Side-chain chemistry of an antibody Fv against a STAS-like domain

A surface that mixes charged groups, exposed tyrosines and small nonpolar patches poses a problem for any binder: each polar group it covers gives up water, and the new contacts have to repay that cost. The target here, a bacterial STAS-like domain-containing protein, presents such a surface across its helices and loops. The binder is an antibody Fv with a heavy and a light chain. Nothing here is measured; all structures and outcomes are computed predictions.

Target sequence: MITVHLVLPKDSSGIAGYQFGKGIYTEQVEPKYLNKSEELTIVFPDFIERVASSFVQGFFSILIEEIGYEEVKKRVNVKMKNNQLVTLFWDRLY

Starting design: VH: QVQLVQSGAEVKKPGASVKVSCKAFGYTSTEDQNHWVRQAPGQGLEWVGWIIPIFGRTNYAQKFQGRVTMTRDTSISTAYMELSRLRSDDTAVYYCARKQFGDDFIDIWGQGTMVTVSS VL: DIQMTQSPSSVSASVGDRVTIACRASESVWIELNWYQQRPGKAPQLLIYAVSNLHSGVPSRFSGSGSGTDFTLTINSLQPEDFATYYCQQNESSPVTFGGGTKLEIK

This is the structural model for those sequences.
């Protein structure tokens, strides 16, 4: 299992943007997640309270292209401030 | 260039059902959200819900739960909204609209379908 | 549900005028605030997304500002084609909700 703790700007409790999300994945996750058959855990900083669909979709765009949506949902675990936010995060992927 | 083309106007009696279609032309993705928004005569916009064609996953406004069903046929790039147990206050123009995967906004709207419910 | 309140409900103005339309959310919508234009007899069209970003093809005389709960659409130097109804829309939480609309009429 691979665990990545995201480093995000502290100047906002919310994150948005397709290209920003894609950039966070390519810079912080992709170099550490080489064996895509392993489980991946993504940990968001506790100050993040809002996530736009554009960010979520950008963040997973490369991984979805490689392994497909169903495999992303199976292999990727997300940890955020609370479980309600994690549920919302996954709802915003699609 | 993407276009959404909706089925024609409908006149219905109270208690009936109506099914409106929305066909996409041009490049579209089955991962896009297809929204439905209605507008009563002289009134504002009211969100009904959305469907994501690739999965058939839906999200309905609570007001319409139990009366609305959204479906799709991806082989012909068409989404459907069916509203049952019609009442006179369901008289409105029903718009389909697209929210593209990766966007946080609706960017393309159909021309609208007038549904009139009268005794 | 997040309630969106627009003011004024209507405004009369002349070609060349500057018009400001307000939108207030009942709770923070962060930056998930969009503006739509609806010309008479037509479907709505996207003008501005994420508070201040002009959609492709929208003239620069349109601008948006605000944050949190208070947002503004501004039209500089009105043109004949700008006489329409304007709606704000939040996408922060389900259900998606729209403001009641502001009808911009020619004086």
């Amino acid at each position: 299992m691979i665990t990545v703790h995201l480093v995000l700007p502290k100047d906002s409790s919310g994150i948005a943007g397709y290209q920003f999300g894609k950039g966070i994945y390519t810079e912080q996750v992709e170099p550490k997640y080489l064996n895509k058959s392993e489980e991946l855990t993504i940990v968001f900083p506790d100050f993040i309270e809002r996530v736009a669909s554009s960010f979520v979709q950008g963040f997973f765009s490369i991984l979805i292209e490689e392994i497909g949506y169903e495999e992303v949902k199976k292999r990727v675990n997300v940890k955020m401030k609370n479980n309600q936010l994690v549920t919302l995060f996954w709802d915003r992927l699609y | 260039q993407v276009q959404l083309v909706q089925s024609g106007a409908e006149v219905k009696k109270p208690g009936a059902s109506v099914k409106v279609s929305c066909k996409a032309f041009g490049y579209t993705s089955t991962e896009d959200q297809n929204h439905w928004v209605r507008q009563a005569p002289g009134q504002g916009l009211e969100w009904v819900g959305w469907i994501i064609p690739i999965f058939g996953r839906t999200n309905y406004a609570q007001k319409f739960q139990g009366r609305v069903t959204m479906t799709r046929d991806t082989s012909i790039s068409t989404a459907y909204m069916e509203l049952s147990r019609l009442r006179s206050d369901d008289t409105a123009v029903y718009y389909c609209a697209r929210k593209q995967f990766g966007d946080d906004f609706i960017d393309i709207w159909g021309q609208g379908t007038m549904v009139t419910v009268s005794s | 549900d997040i309630q969106m309140t627009q003011s004024p409900s209507s405004v009369s103005a002349s070609v060349g005028d500057r018009v400001t339309i307000a939108c207030r959310a009942s709770e923070s919508v962060w930056i998930e605030l969009n503006w739509y234009q609806q010309r008479p007899g037509k479907a709505p069209q996207l003008l501005i997304y994420a508070v201040s970003n002009l959609h492709s093809g929208v003239p620069s005389r349109f601008s948006g500002s605000g944050s949190g709960t208070d947002f503004t659409l501004t039209i500089n130097s009105l043109q004949p084609e700008d006489f329409a109804t304007y709606y704000c829309q939040q996408n922060e939480s389900s259900p998606v909700t729209f403001g009641g609309g502001t009808k911009l009429e020619i004086k």

Numbering is sequential along each chain and follows no antibody scheme. At the start, heavy Glu31, Ile52, Phe55 and Phe101 gather around the target's last residue, Tyr94, and heavy Arg57 pairs with target Asp91. In CDR-H3, heavy Gly102 and Asp104 hydrogen-bond to the target helix bearing Ser53, Ser54 and Gln57. Light Trp30 lies against the target loop from Gly14 to Ala16, and light Glu92 reaches target Arg50 and Arg92. Each trial modifies the best design so far, called the current lead, and is judged against it.

Trial 1 combines heavy E31Y and heavy K99L, and underperforms the starting design in silico. Heavy Glu31 in CDR-H1 hydrogen-bonds to and rests against target Tyr94, while heavy Lys99 only grazes target Ser53. The variant cannot be placed reliably on the target, so its contacts offer no explanation.

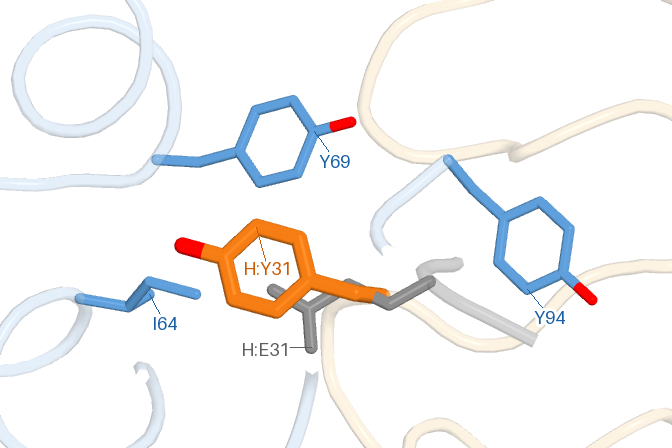
Heavy E31Y near target Ile64, Tyr69 and Tyr94, with the old side chain gray, the new one orange and target residues blue. Each close-up shows one of several predicted models, with close polar atoms joined by dashes; a bond that most other predictions lack is treated as absent in the text.

Trial 2, heavy E31G with light S93T, leaves predicted binding about the same and is not carried forward. Heavy Gly31 merely brushes target Tyr94, light Thr93 gains only a glancing contact with target Arg92, and heavy Arg57 loses its salt bridge. The glutamate's hold on Tyr94 thus appears dispensable.

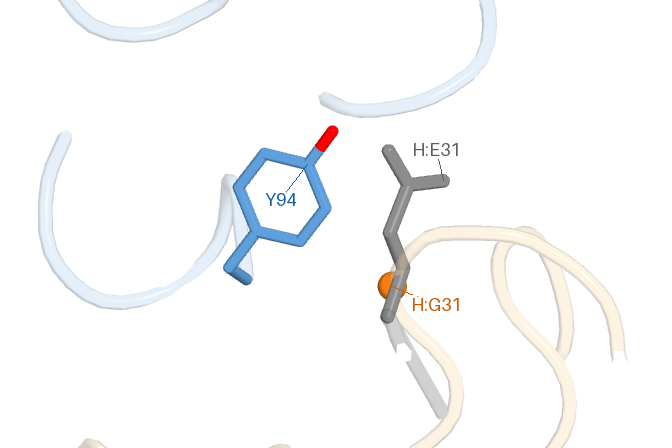
Heavy E31G beside target Tyr94.

In trial 3, heavy I52M is predicted to weaken binding. The methionine, in CDR-H2, keeps isoleucine's contact with target Tyr94 and extends to Tyr69. Heavy Trp50 now meets Tyr94, but heavy Glu31 and Phe55 both let go of it, suggesting that the longer side chain disturbs the packing around this ring.

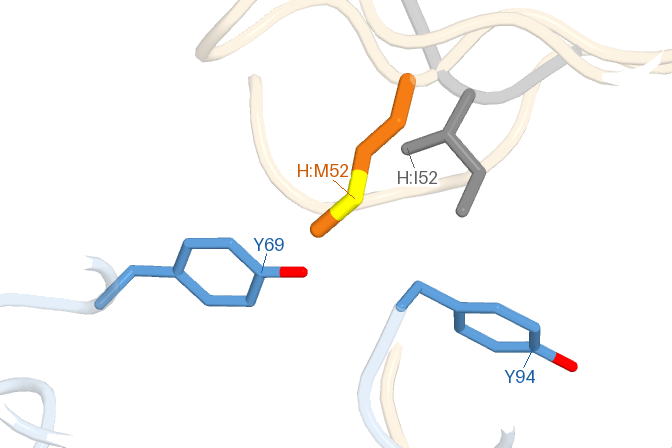
Heavy I52M with target Tyr69 and Tyr94.

Trial 4, light E32L, outperforms the starting design in silico by a wide margin and becomes the current lead. The CDR-L1 glutamate hardly reaches target Ala52, whereas leucine settles against it. A methyl group offers a carboxylate nothing in exchange for lost water, which probably explains the preference. The heavy chain also adjusts: Gln33 hydrogen-bonds to the backbone of target Tyr94, Glu31 releases that residue, and Arg57 trades its salt bridge for packing against it.

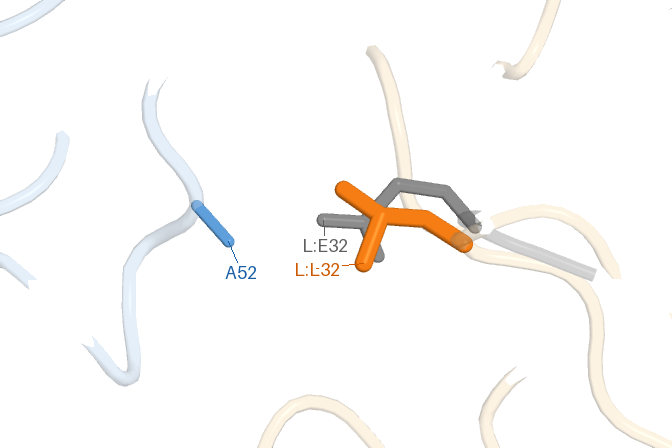
Light E32L beside target Ala52.

Heavy F101Q, in trial 5, is predicted to weaken binding greatly. In the current lead, the phenylalanine lies against target Tyr18 and Gln57. Glutamine gives up both for a hydrogen bond to target Tyr94, while heavy Gln33 loses its bond and heavy Asp104 its packing against target Ser54. A flexible amide seems a poor substitute for a broad, flat ring.

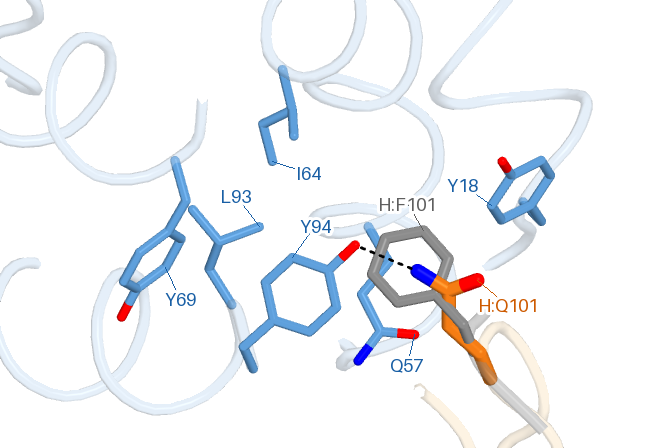
Heavy F101Q among target Tyr18, Gln57, Ile64 and Tyr94.

Trial 6 pairs heavy F101H with heavy G102R and roughly matches the current lead in silico, so neither replacement is kept. Histidine retains the contact with target Gln57. Arginine loses glycine's backbone hydrogen bond to Gln57 but takes over the packing against target Tyr18. Keeping a ring while a neighbour covers Tyr18 may balance the losses, as may the return of heavy Glu31 to target Tyr94.

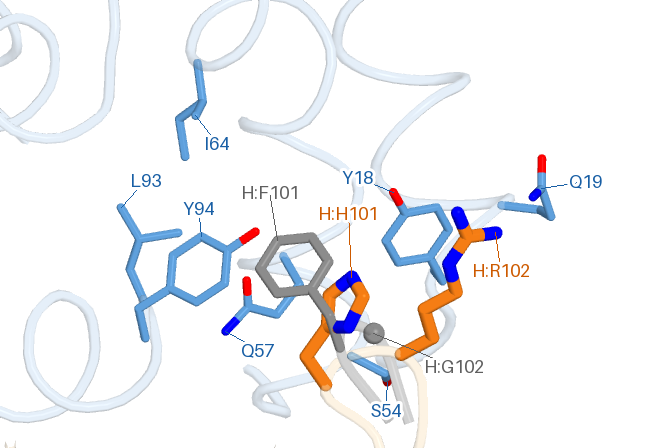
Heavy F101H and G102R with target Tyr18, Ser54, Gln57 and Tyr94.

With heavy G102Y and heavy D104E, trial 7 underperforms in silico. Tyrosine leans on target Tyr18 in place of the backbone bond to Gln57. Glutamate keeps aspartate's contacts with target Ser54 and adds Ala52 and Ser53. Elsewhere, heavy Gln33 loses its bond to target Tyr94, and light Glu92 its salt bridge with target Arg92. These losses may outweigh the local gains, though neither replacement can be blamed alone.

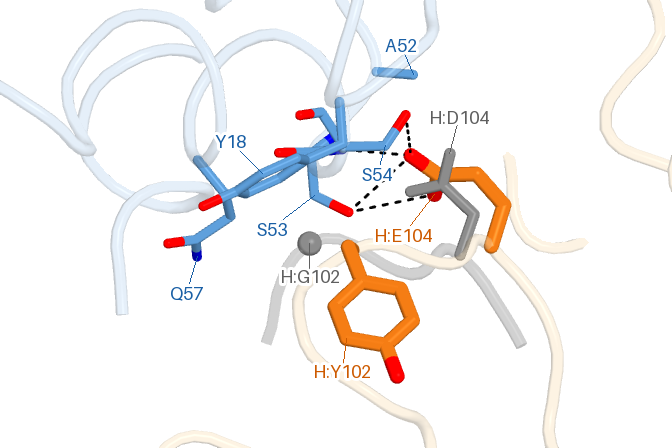
Heavy D104E and G102Y with target Tyr18, Ala52, Ser53, Ser54 and Gln57.

Trial 8 introduces heavy E31K and light E92D, which together are predicted to strengthen binding and join the current lead. Where heavy Glu31 only skims target Tyr69, lysine lies along it and forms a salt bridge with target Glu65. In CDR-L3, the shorter aspartate keeps the backbone hydrogen bond to target Arg92 but moves the salt bridge to target Arg50, against which it also packs. Better charge pairing on either chain could account for the gain.

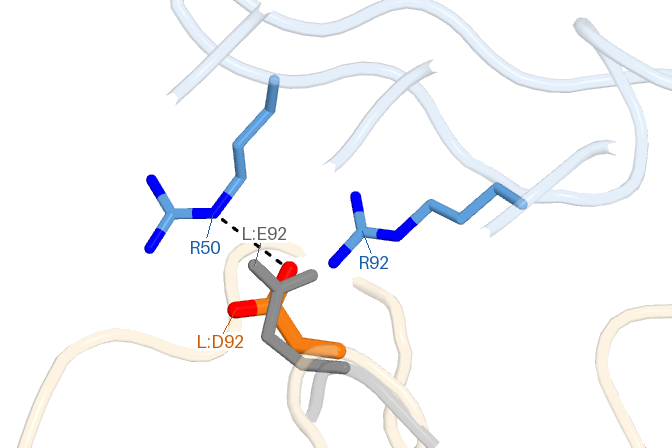
Light E92D with target Arg50 and Arg92.

In trial 9, heavy G102T underperforms the current lead in silico. Threonine meets target Tyr18, but the backbone bond to Gln57 disappears, as with arginine and tyrosine. Heavy Lys31 also slips off target Tyr69, and heavy Gln33 loses its bond. Glycine probably allows a backbone shape or close approach that larger residues cannot.

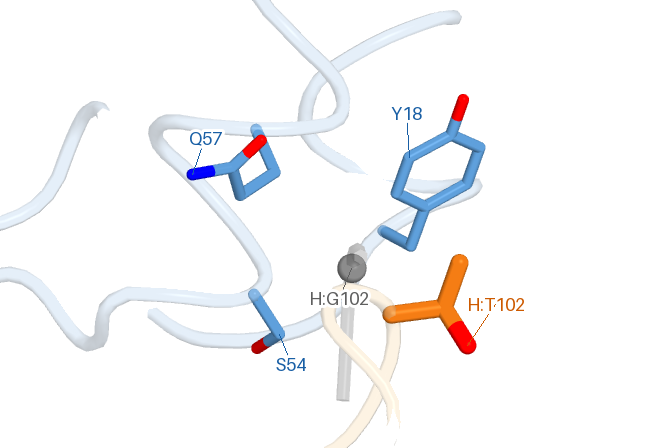
Heavy G102T near target Tyr18, Ser54 and Gln57.

Trial 10, heavy F101K plus light S93D, is predicted to weaken binding sharply. The lysine leaves target Tyr18 and Gln57 for Tyr94, and heavy Lys31 also turns to Tyr94, abandoning target Glu65 and Tyr69. Light Asp93, like the serine before it, makes only marginal contact. The resemblance to trial 5 points to the missing ring, although the aspartate may contribute.

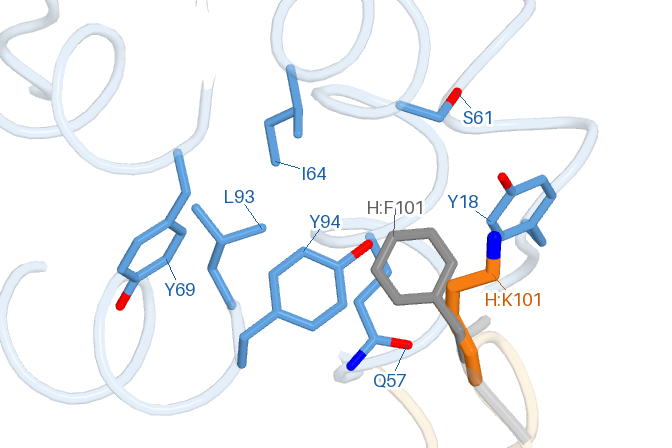
Heavy F101K among target Tyr18, Gln57, Tyr69 and Tyr94.

Heavy K31E and heavy R57K make up trial 11, which underperforms in silico. The restored glutamate still rests on target Tyr69 but cannot pair with Glu65. Heavy Lys57 keeps arginine's contact with target Tyr94 and avoids its close approach to the like charge of target Lys73. Since that change looks harmless, the lost salt bridge is the likelier cause.

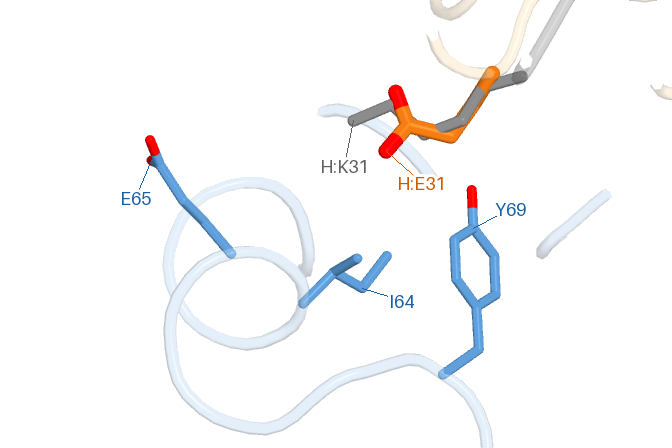
Heavy K31E with target Ile64, Glu65 and Tyr69.

Trial 12 makes heavy K31F and light W30Y, and heavily underperforms in silico. Phenylalanine gives up target Glu65 and Tyr69 for a faint touch on Tyr94. Light Trp30 spans target Gly14, Ile15, Ala16 and Arg50, whereas tyrosine leaves the first three and sits against Glu49 and Arg50. Heavy Phe101 also loses target Tyr18, so both chains shed contacts at once.

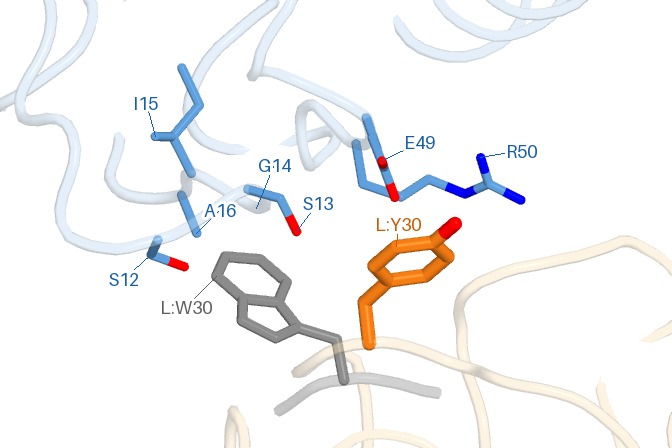
Light W30Y with target Gly14, Ile15, Ala16, Glu49 and Arg50.

In trial 13, heavy F101Y and light W30D are predicted to weaken binding by a large amount. The tyrosine keeps target Gln57 and hydrogen-bonds to Tyr69, but loses Tyr18. Aspartate hydrogen-bonds to target Ser12, Ser13 and the Gly14 backbone, yet retains tryptophan's packing only at Gly14. Heavy Lys31 loses its salt bridge too. Bonds that water could supply equally well are probably poor payment for lost nonpolar contact.

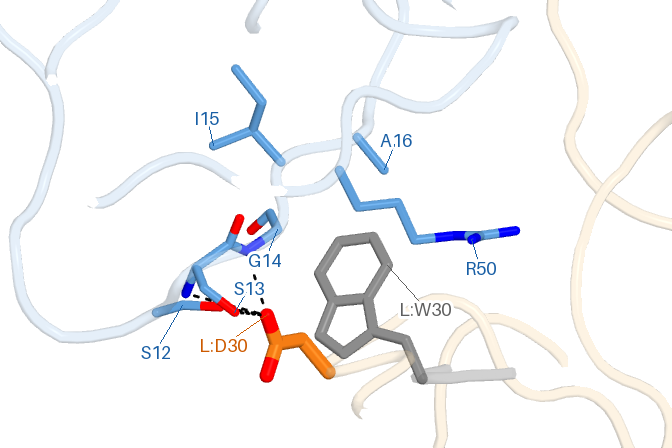
Light W30D near target Ser12, Ser13, Gly14, Ile15, Ala16 and Arg50.

Trial 14 takes heavy F101Y alone, and it underperforms in silico. Tyrosine preserves the packing against target Tyr18 and Gln57 and adds a hydrogen bond to Tyr69, so the contacts do not explain the result. The hydroxyl may be costly to accommodate. The steeper fall in trial 13 suggests that light W30D does harm of its own there.

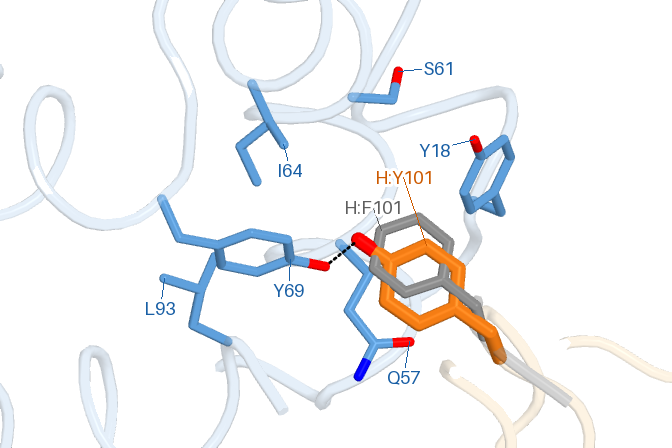
Heavy F101Y among target Tyr18, Gln57, Ile64 and Tyr69.

Light W30Y on its own, in trial 15, is predicted to weaken binding. Tyrosine covers target Gly14, Ile15 and Arg50 and bonds to the Gly14 backbone, but no longer reaches Ala16. Tryptophan's larger double ring seems to fit this loop better. The drop is smaller than in trial 12, implying that heavy K31F adds to the damage there.

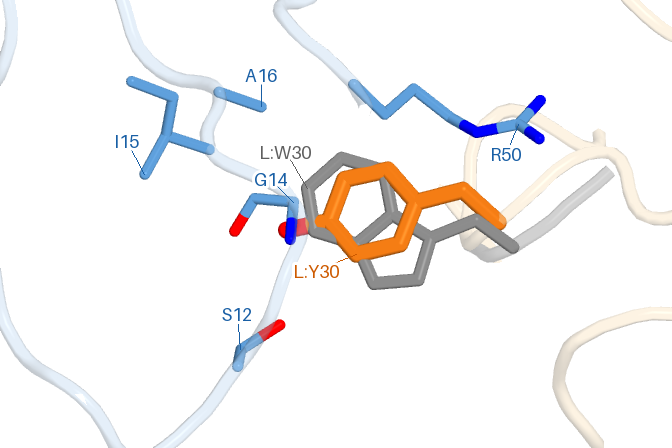
Light W30Y with target Ser12, Gly14, Ile15, Ala16 and Arg50.

Trial 16 joins heavy I52Y to heavy G102N and underperforms in silico. Tyrosine stays on target Tyr94 and adds a hydrogen bond to Gln57, while asparagine exchanges glycine's bond to Gln57 for contact with target Tyr18. The Fv shifts on the target, and heavy Lys31 parts from target Glu65 and Tyr69. Added bulk at either position could force that movement.

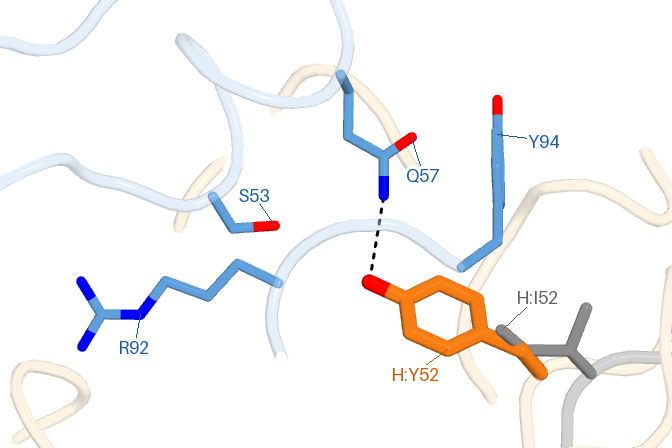
Heavy I52Y with target Ser53, Gln57, Arg92 and Tyr94.

Trial 17, heavy I52L with light S93L, is predicted to strengthen binding, and both replacements are kept. Heavy Leu52 rests on target Tyr94 as isoleucine does. Light Ser93 scarcely contacts target Arg92, whereas leucine finds a nonpolar partner in target Leu88. In addition, heavy Ile54 reaches target Tyr69, light Asp92 gains a salt bridge with Arg92, and heavy Arg57 no longer sits close to target Lys73. The leucine pairing is a plausible source of the gain, but neither replacement is tested alone.

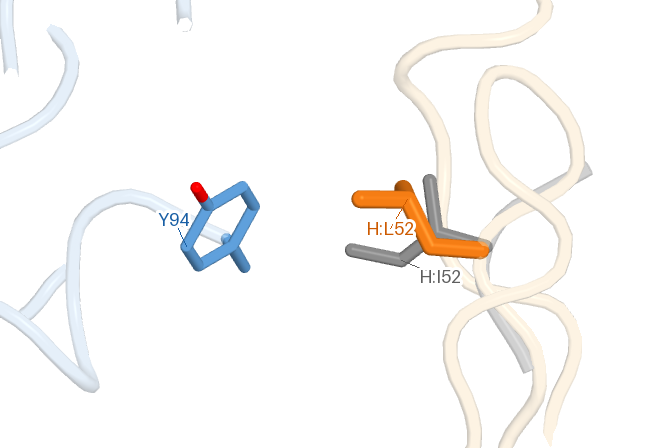
Heavy I52L beside target Tyr94.

The design from trial 17 is the best overall and far outperforms the start in silico. It carries heavy E31K and I52L together with light E32L, E92D and S93L, and its interface is predicted with confidence.

Final design: VH: QVQLVQSGAEVKKPGASVKVSCKAFGYTSTKDQNHWVRQAPGQGLEWVGWILPIFGRTNYAQKFQGRVTMTRDTSISTAYMELSRLRSDDTAVYYCARKQFGDDFIDIWGQGTMVTVSS VL: DIQMTQSPSSVSASVGDRVTIACRASESVWILLNWYQQRPGKAPQLLIYAVSNLHSGVPSRFSGSGSGTDFTLTINSLQPEDFATYYCQQNDLSPVTFGGGTKLEIK

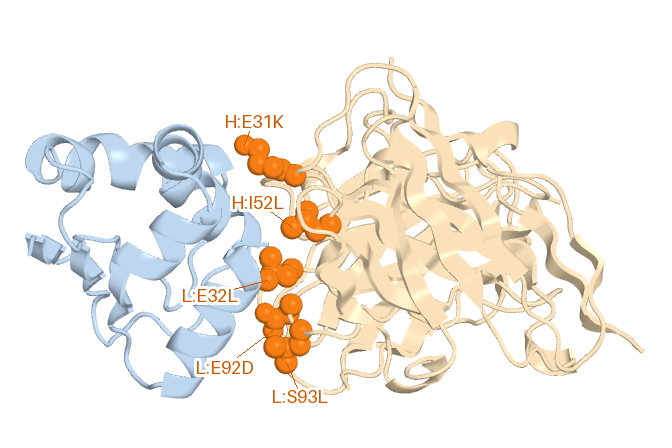
The whole final complex, with the target pale blue, the binder pale orange and side chains that differ from the start as orange spheres.

Against this target, the predictions favor nonpolar packing supported by well-placed charges. On the light chain, the clearest preference is for leucine over glutamate at position 32, against target Ala52. Position 30 does best with tryptophan spread across target Gly14 to Ala16 and Arg50. A short acid at light 92, pairing with target Arg50 and Arg92, and a leucine at light 93, against target Leu88, are also favored, though only on the evidence of paired replacements.

On the heavy chain, the predictions favor phenylalanine at 101, which in the final design contacts target Tyr18, Gln57 and Ile64, and glycine at 102 for its backbone bond to Gln57. Heavy Asp104 supplies hydrogen bonds to target Ser53 and Ser54. Paired trials support a positive charge at heavy 31 facing target Glu65. A branched aliphatic residue suits heavy 52, where it helps heavy Gln33, Phe55 and Arg57 surround target Tyr94.

The changes to avoid, by these predictions, are removing or hydroxylating the ring at heavy 101, shrinking light Trp30, and putting a longer or bulkier residue at heavy 52. Side chains at heavy 102 bring no gain in any combination tried. A new hydrogen bond is weak grounds for a replacement here, since several variants gain one and still underperform in silico.